# Reading an antibody interface with a viral tail protein

The starting design is an antibody Fv, modelled against the strands and adjoining loops of a tail protein from a viral metagenome.

Target sequence: MATYQIGETVICSITVKDSDGALQNAATSMNVAISRYFPAASIIVAGTTAMTGGGSAGAYSYDFASAGNIAGKYRITYTAVDGTRTTIQDDEFELD

Starting design: VH: QVQLVQSGAEVKKPGSSVKVSCKASGGSIRFHYISWVRQAPGQGLEWMGGIFQLLGLANYAQKFQGRVTITADESTSTAYMELSSLRSEDTAVYYCARQPLGPKSSNALEIWGQGTMVTVSS VL: DIQMTQSPSTLSASVGDRVTITCRASQSIYDNLAWYQQKPGKAPKLLIYKASTLQSGVPSRFSGSGSGTEFTLTISSLQPDDFATYYCQQDYNAIYTFGGGTKVEIK

Folding the sequences together gives this model.
Amino acid sequence: MATYQIGETVICSITVKDSDGALQNAATSMNVAISRYFPAASIIVAGTTAMTGGGSAGAYSYDFASAGNIAGKYRITYTAVDGTRTTIQDDEFELD
Amino acid sequence: QVQLVQSGAEVKKPGSSVKVSCKASGGSIRFHYISWVRQAPGQGLEWMGGIFQLLGLANYAQKFQGRVTITADESTSTAYMELSSLRSEDTAVYYCARQPLGPKSSNALEIWGQGTMVTVSS
Amino acid sequence: DIQMTQSPSTLSASVGDRVTITCRASQSIYDNLAWYQQKPGKAPKLLIYKASTLQSGVPSRFSGSGSGTEFTLTISSLQPDDFATYYCQQDYNAIYTFGGGTKVEIK
Repeated sequence: MATYQIGETVICSITVKDSDGALQNAATSMNVAISRYFPAASIIVAGTTAMTGGGSAGAYSYDFASAGNIAGKYRITYTAVDGTRTTIQDDEFELD
Repeated sequence: QVQLVQSGAEVKKPGSSVKVSCKASGGSIRFHYISWVRQAPGQGLEWMGGIFQLLGLANYAQKFQGRVTITADESTSTAYMELSSLRSEDTAVYYCARQPLGPKSSNALEIWGQGTMVTVSS
Repeated sequence: DIQMTQSPSTLSASVGDRVTITCRASQSIYDNLAWYQQKPGKAPKLLIYKASTLQSGVPSRFSGSGSGTEFTLTISSLQPDDFATYYCQQDYNAIYTFGGGTKVEIK
């Protein structure tokens, strides 16, 4: 779990691959949510927030400006939509 | 195309509670952030709170913290807003709203329910 | 919660006038601002998102500008259909807030 100081930009990154493990773009959308789960649960970035990318081999990112948030443990939730299929993947970081 | 259909108008007494429903026709609510917005007669829009059903987490505007509970039921594609300890100032039209999940780089509220009038009178 | 201050609260204008409405955020929201139009008895209608991007089906006489803390909605030549109340709203974080609204009335 990476640790950042409040005020830093947290770069949320993910790479999308097909069933053969080859890099591919999400066909419909790539979205991100950020939530804090400690010390108290809260939604920070709404889960319909679109990520930037898809131009180079399925790479997507979102720059999270952490200023104004409290110290704690945060979850990143990635949602990839490809037609009728939806894939969810999580990551975590800590703010000090 | 998703539509948000809300429950019908209600008349309530002070001190009671109201629970308004918002059903998403033609789609799931699992991956969406459903907002509740109210408007008292002749007044502006007030965001009350929202729910991100995938995580089961709700946020509330500071003004409504402690009186509003927002929940959802994925099996019926329905979100709910319950406001307790009603006062005459809570007389308003209550809207649900959301954005579609997609490639837009915006969380703007594109899709709105028709509104539910709640009248609080003695 | 991020405070959104909208001005003016009421504006009298004639058909053909250039109308400008302003919105100020209590902290930087970057370009995460939307504008809505509302007519009596109806739900709000999205006009502009990401500060300056016109929603599909919205006439080109509407435009938005600004970033950071100051934002502007402009109607280049007011039409009869544009007499309505306008709201700004920040969607920078998951606790949304609206401005107080601007009622555009016929002069």

All structures and outcomes here are computed predictions, unverified by experiment. Numbering is sequential along each chain, not by an antibody scheme.

Target Ile43 is the hydrophobic centre of the site, surrounded by heavy Tyr33, Phe52, Leu57 and Asn59 and light Ala94. Heavy Phe31 lies across target Thr79, Thr86 and Ile88. From CDR-H3, heavy Gln99 hydrogen-bonds to target Thr48, and heavy Asn107 to target Thr48 and Thr49.

## Step 1: Heavy Pro100

The predicted effect of changing heavy proline 100 to glutamine is strongly detrimental. This CDR-H3 proline has no persistent target contact, yet the variant cannot be placed reliably. Contacts do not explain the loss, and the starting design remains the current lead.

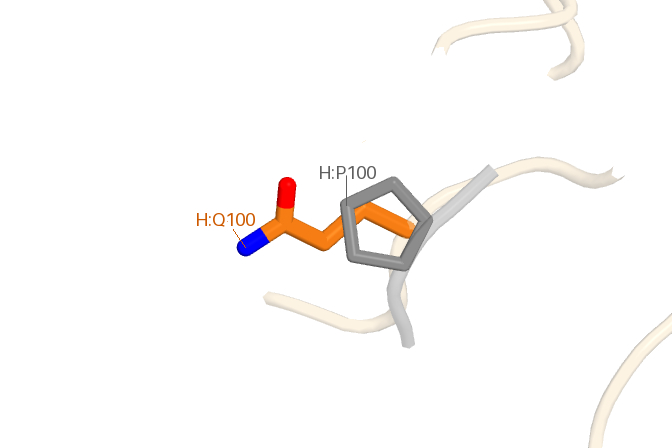
Heavy proline 100 to glutamine, with the old side chain gray and the new one orange; target residues, blue in close-ups, are too distant to appear here. Only one of the repeated predictions is pictured each time, with dashes for its possible hydrogen bonds; a bond that most other predictions lack is treated as absent in the text.

## Step 2: Heavy Tyr33 and Gln99

After heavy tyrosine 33 to phenylalanine and heavy glutamine 99 to threonine, the binder is expected to gain affinity. The ring covers target Ile43 and Ala46 without its hydroxyl, and the shorter threonine still hydrogen-bonds to target Thr48. Heavy Leu55 now meets target Ile43 and Thr77, while heavy Leu101 moves from target Thr48 to Val81. Better nonpolar packing may explain the gain, though neither substitution can be credited alone. Both carry forward.

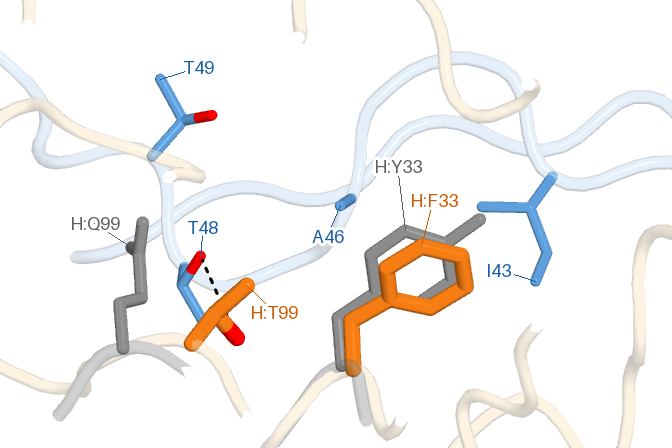
Heavy tyrosine 33 to phenylalanine and glutamine 99 to threonine, with target Ile43, Ala46, Thr48 and Thr49.

## Step 3: Heavy Pro103

Heavy proline 103 to alanine is predicted to leave binding about as tight. Proline rests on target Ser29, whereas alanine only grazes target Thr28, Ser29 and Ala50. Heavy Phe33 and Leu55 lose some packing, perhaps offset by a hydrogen bond from heavy Asn107 to the target Thr49 backbone. Proline stays.

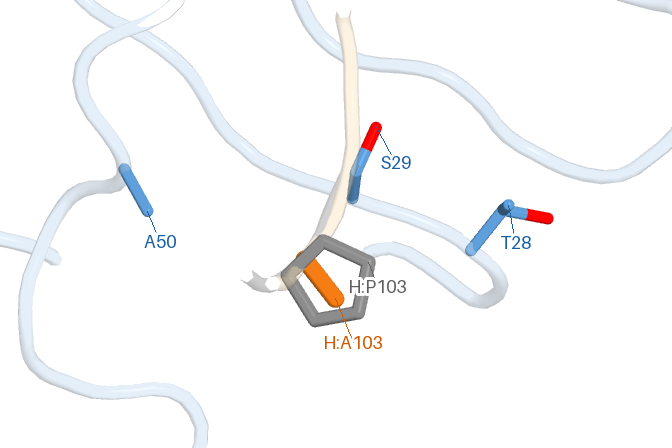
Heavy proline 103 to alanine, with target Thr28, Ser29 and Ala50.

## Step 4: Heavy Ala58

With heavy alanine 58 to tryptophan, modelled affinity slips. Either residue only brushes target Ile43, so the indole adds bulk to CDR-H2 without appreciable packing, and heavy Phe31 loses target Thr79. The current lead stands.

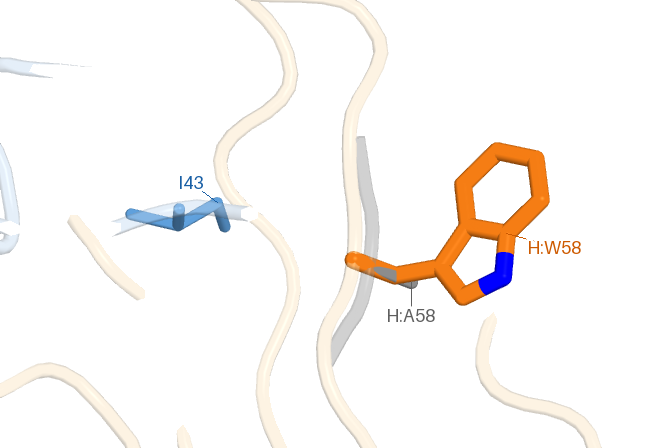
Heavy alanine 58 to tryptophan, beside target Ile43.

## Step 5: Heavy Phe52 and Asn59

When heavy phenylalanine 52 to asparagine and heavy asparagine 59 to phenylalanine are modelled, the complex is severely destabilized. In the current lead, heavy Phe52 touches target Ala33, Ile43 and Gly47, and heavy Asn59 hydrogen-bonds to the target Ile43 backbone. A phenylalanine side chain cannot make that bond, but the variant has no dependable pose and either substitution could be responsible. Neither is kept.

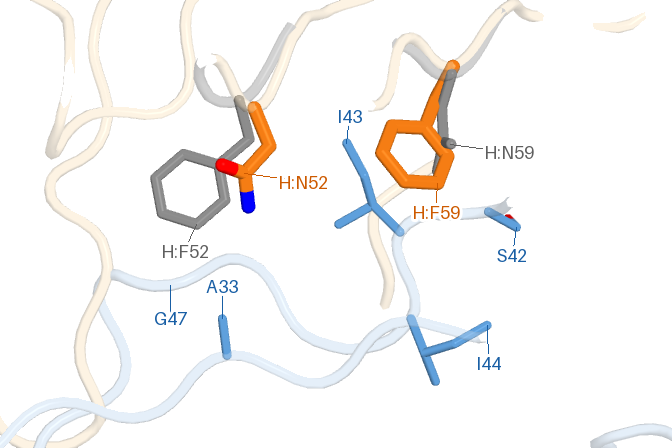
Heavy phenylalanine 52 to asparagine and asparagine 59 to phenylalanine, overlaid on the earlier pose near target Ala33, Ser42, Ile43 and Gly47.

## Step 6: Heavy Leu55 and Lys104

With heavy leucine 55 to isoleucine and heavy lysine 104 to aspartate, predicted association is on par with the current lead. Isoleucine keeps target Thr77 but lets go of Ile43. Heavy Phe33 also loses packing, while heavy Leu57 picks up target Ala41 and Ser42. Heavy position 104 only skims the target with either charge, which may be why reversal is tolerated. The pair is not adopted.

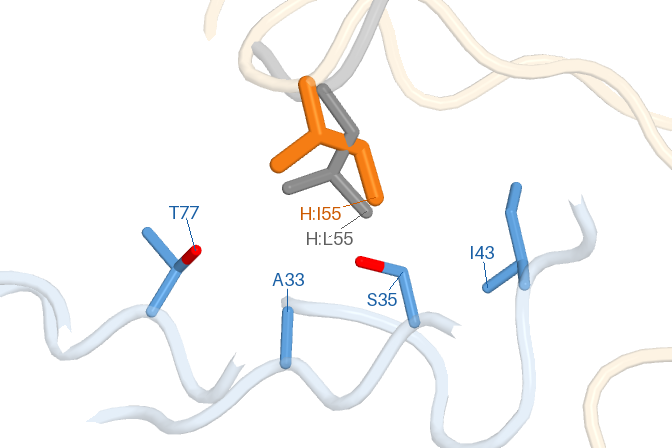
Heavy leucine 55 to isoleucine, with target Ala33, Ser35, Ile43 and Thr77.

## Step 7: Heavy Phe52 and Pro100

The computed effect of heavy phenylalanine 52 to serine with heavy proline 100 to glutamine is favorable. Serine gives up the ring's packing and only brushes target Ile43; glutamine, like proline here, hardly reaches target Thr48. The gains lie elsewhere: heavy Leu54 meets target Thr77, heavy Leu57 meets target Ser42, and heavy Leu101 returns from target Val81 to Thr48.

The same glutamine fares badly in step 1, so its effect appears to depend on its surroundings. Perhaps removing the ring lets the loops settle differently. This variant becomes the current lead.

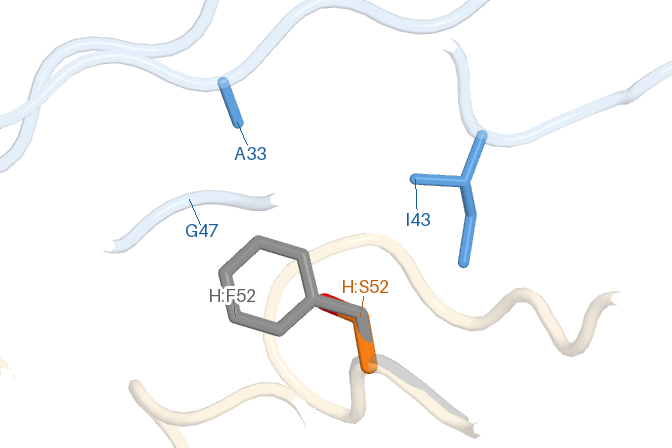
Heavy phenylalanine 52 to serine, with target Ala33, Ile43 and Gly47.

## Step 8: Heavy Leu55 and Leu57

After heavy leucine 55 to glycine and heavy leucine 57 to valine, a large loss of affinity is expected. These leucines together cover target Ala33, Ser42 and Ile43, and the variant finds no convincing placement. Trimming both probably removes too much nonpolar surface, so the leucines stay.

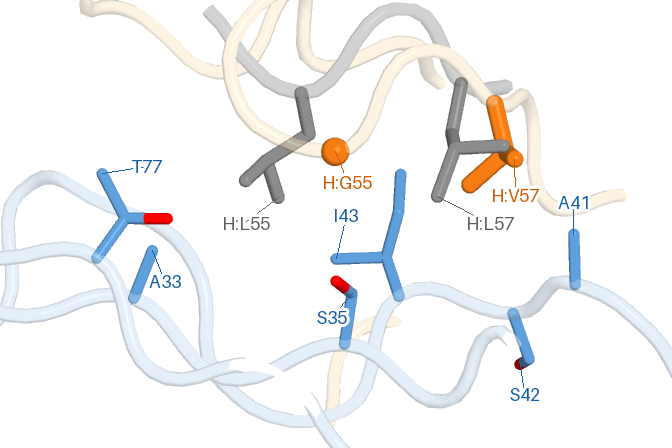
Heavy leucine 55 to glycine and leucine 57 to valine, with target Ala33, Ser42, Ile43 and Thr77.

## Step 9: Heavy Leu54 and Leu55

Heavy leucine 54 to serine with heavy leucine 55 to phenylalanine is predicted to leave binding much weaker. Serine abandons target Thr77 and Ile88, while phenylalanine keeps target Ala33 and Ile43 and adds Ser35 and Thr77. The wider reach does not rescue the pair: the lost leucine packing may matter more, or the ring may fit poorly. Both are dropped.

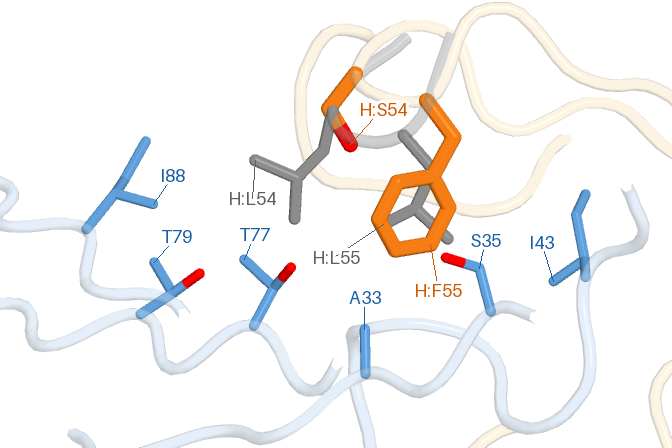
Heavy leucine 54 to serine and leucine 55 to phenylalanine, with target Ala33, Ser35, Ile43, Thr77 and Ile88.

## Step 10: Heavy Leu54 and Asn107

With heavy leucine 54 to tyrosine and heavy asparagine 107 to serine, computed affinity falls. Tyrosine retains target Thr77 and Ile88. Serine still hydrogen-bonds to target Thr49 and the Ala46 backbone, but loses target Thr48 and the packing against Ala46. Heavy Phe31 and Leu55 also shed contacts, so the cost could arise on either patch. The current lead is unchanged.

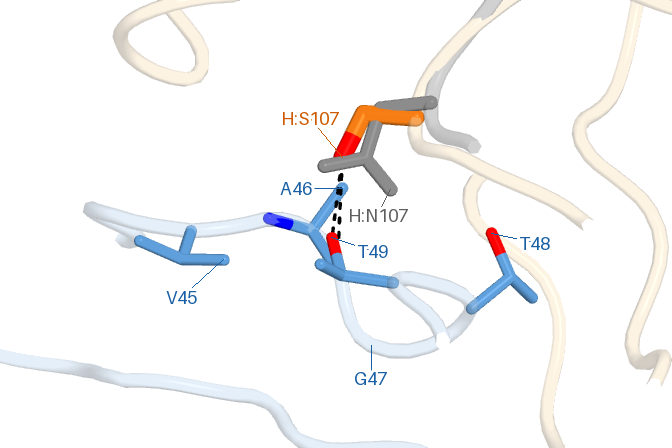
Heavy asparagine 107 to serine, along target Val45 through Thr49.

## Step 11: Heavy Lys104

When heavy lysine 104 to serine is modelled, the complex is about as stable as before. Both residues make only glancing contact with target Ala50, consistent with a peripheral position. Heavy Asn59 gains a hydrogen bond to target Ser42 without evident benefit, and lysine is retained.

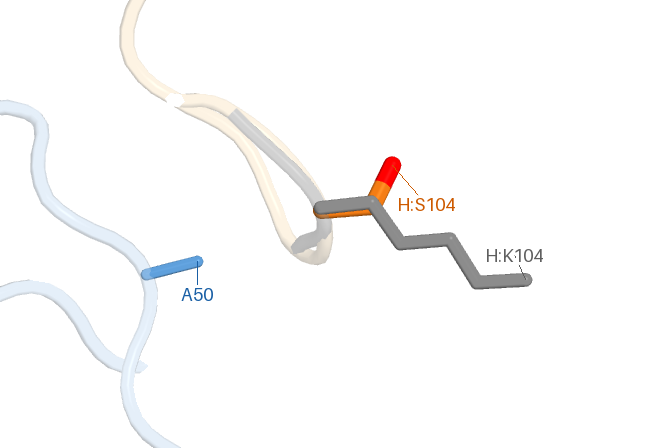
Heavy lysine 104 to serine, beside target Ala50.

## Step 12: Heavy Leu55 and light Tyr30

For the binder carrying heavy leucine 55 to lysine and light tyrosine 30 to glutamate, predicted association is strongly disfavored. The leucine lies against target Ala33 and Ile43, and the tyrosine against target Ala65; the variant has no trustworthy pose. Burying charge against such nonpolar side chains is probably costly, though the two effects cannot be separated. Neither carries forward.

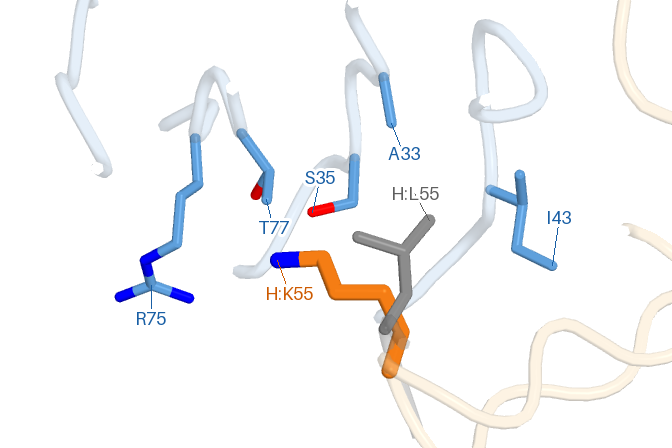
Heavy leucine 55 to lysine, overlaid on the earlier pose near target Ala33, Ile43, Arg75 and Thr77.

## Step 13: Heavy Asn107 and light Tyr92

The predicted effect of heavy asparagine 107 to threonine with light tyrosine 92 to threonine is roughly neutral. Heavy Thr107 stays against target Ala46 but lacks asparagine's hydrogen bonds, and light Thr92 loses the bond to the target Ala67 backbone. New bonds from heavy Asn59 to target Ser42 and light Asn93 to target Asn69 may compensate. The asparagine's network thus looks replaceable, but the current lead stands.

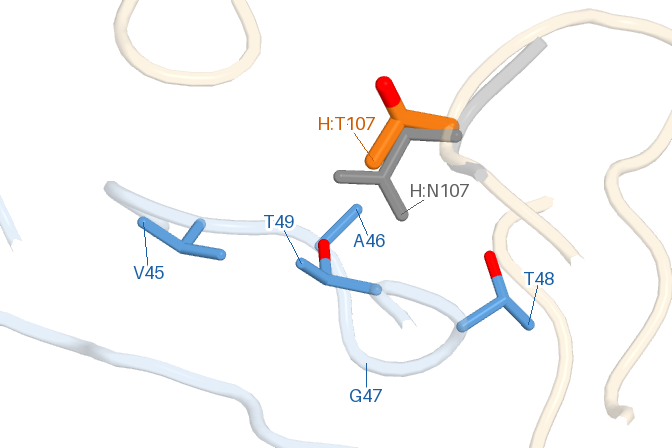
Heavy asparagine 107 to threonine, along target Val45 through Thr49.

## Step 14: Heavy Ser106 and Asn107

After heavy serine 106 to glutamate and heavy asparagine 107 to phenylalanine, affinity is expected to drop sharply. The original pair's hydrogen bonds to target Ala46, Thr48 and Thr49 disappear; glutamate merely grazes target Ala50, and phenylalanine finds no lasting partner. Heavy Gly102 and Ser105 lose their bonds too, suggesting that the larger side chains dislodge this stretch of CDR-H3. Both are discarded.

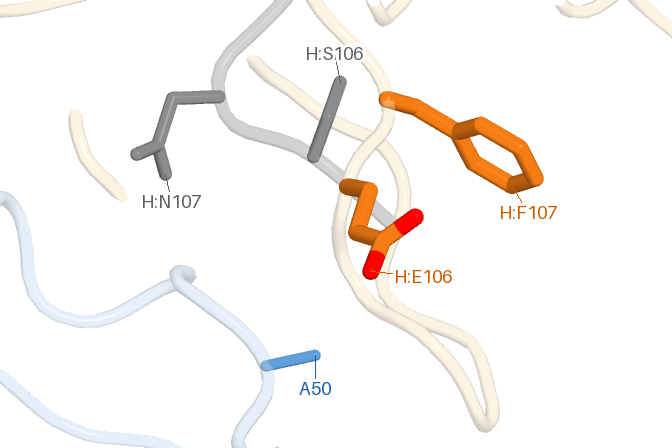
Heavy serine 106 to glutamate and asparagine 107 to phenylalanine near target Ala50, with the old binder overlaid on the new pose.

## Step 15: Heavy Phe31

Heavy phenylalanine 31 to leucine is predicted to tighten binding. This CDR-H1 position keeps target Thr79 and Thr86 but releases Ile88. CDR-H3 loses contacts with target Ser29 and Asn31, while heavy Ser106 gains a main-chain hydrogen bond with the target Thr48 backbone. The smaller hydrophobe may let the Fv seat better, although the contacts do not settle the cause. Leucine joins the current lead.

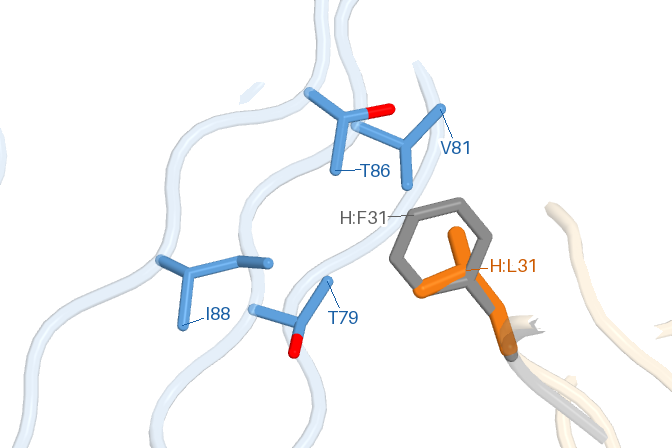
Heavy phenylalanine 31 to leucine, with target Thr79, Val81, Thr86 and Ile88.

## Step 16: Heavy Arg30 and Leu101

With heavy arginine 30 to aspartate and heavy leucine 101 to histidine, modelled affinity is essentially preserved. Aspartate loses arginine's faint touch on target Ile88. Histidine stays on target Thr48 and adds hydrogen bonds to target Ser29 and Asn31, while heavy Leu31 loses target Thr86. The new bonds may only repay that loss and the cost of displacing water. The pair is not kept.

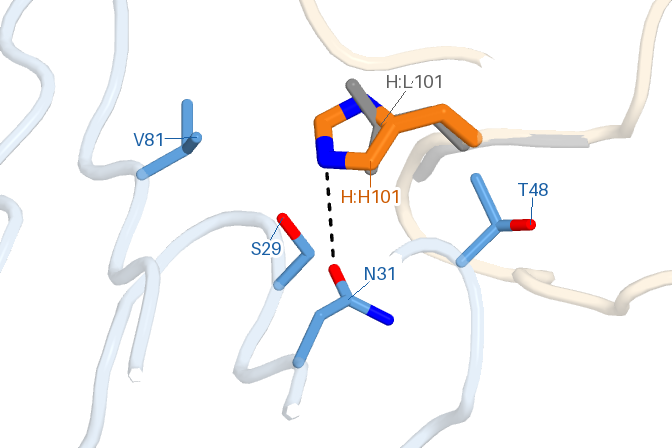
Heavy leucine 101 to histidine, with target Ser29, Asn31, Thr48 and Val81.

## The final design

The best design comes from step 15 and is predicted to bind far better than the start. Its substitutions are all in the heavy chain: phenylalanine 31 to leucine, tyrosine 33 to phenylalanine, phenylalanine 52 to serine, glutamine 99 to threonine and proline 100 to glutamine.

Final sequence: VH: QVQLVQSGAEVKKPGSSVKVSCKASGGSIRLHFISWVRQAPGQGLEWMGGISQLLGLANYAQKFQGRVTITADESTSTAYMELSSLRSEDTAVYYCARTQLGPKSSNALEIWGQGTMVTVSS VL: DIQMTQSPSTLSASVGDRVTITCRASQSIYDNLAWYQQKPGKAPKLLIYKASTLQSGVPSRFSGSGSGTEFTLTISSLQPDDFATYYCQQDYNAIYTFGGGTKVEIK

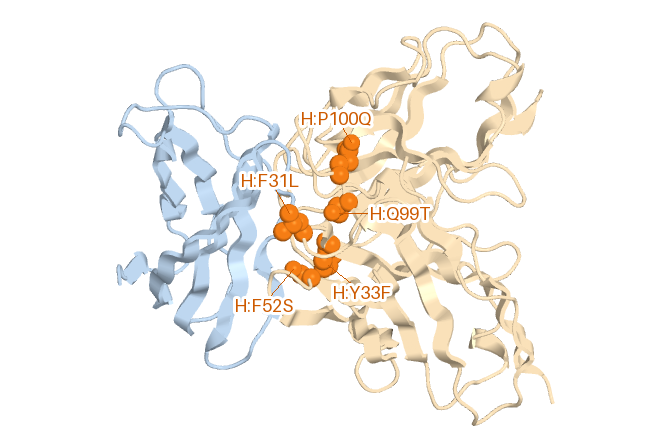
The final complex, with the target pale blue, the binder pale orange and side chains that differ from the start as orange spheres.

## What this target wants

The predictions favor nonpolar cover around target Ile43 from heavy Phe33, Leu55 and Leu57 and light Ala94, with heavy Asn59 bonding to the target backbone there. Across target Thr77, Thr79, Thr86 and Ile88, they favor leucines at heavy positions 31 and 54; heavy Leu31 is the only gain traced to a single substitution.

At target Thr48 and Thr49, they favor compact polar residues such as heavy Thr99, Ser106 and Asn107, although extra hydrogen bonds do not guarantee improvement. Heavy positions 103 and 104 tolerate the substitutions tried, while heavy Gln100 is favored only in the later background that includes heavy Ser52.

The predictions argue against stripping or charging the CDR-H2 leucine patch, enlarging heavy positions 106 and 107 together, and placing tryptophan at heavy position 58. Most of these warnings come from paired substitutions, so they apply more securely to each patch than to any one residue.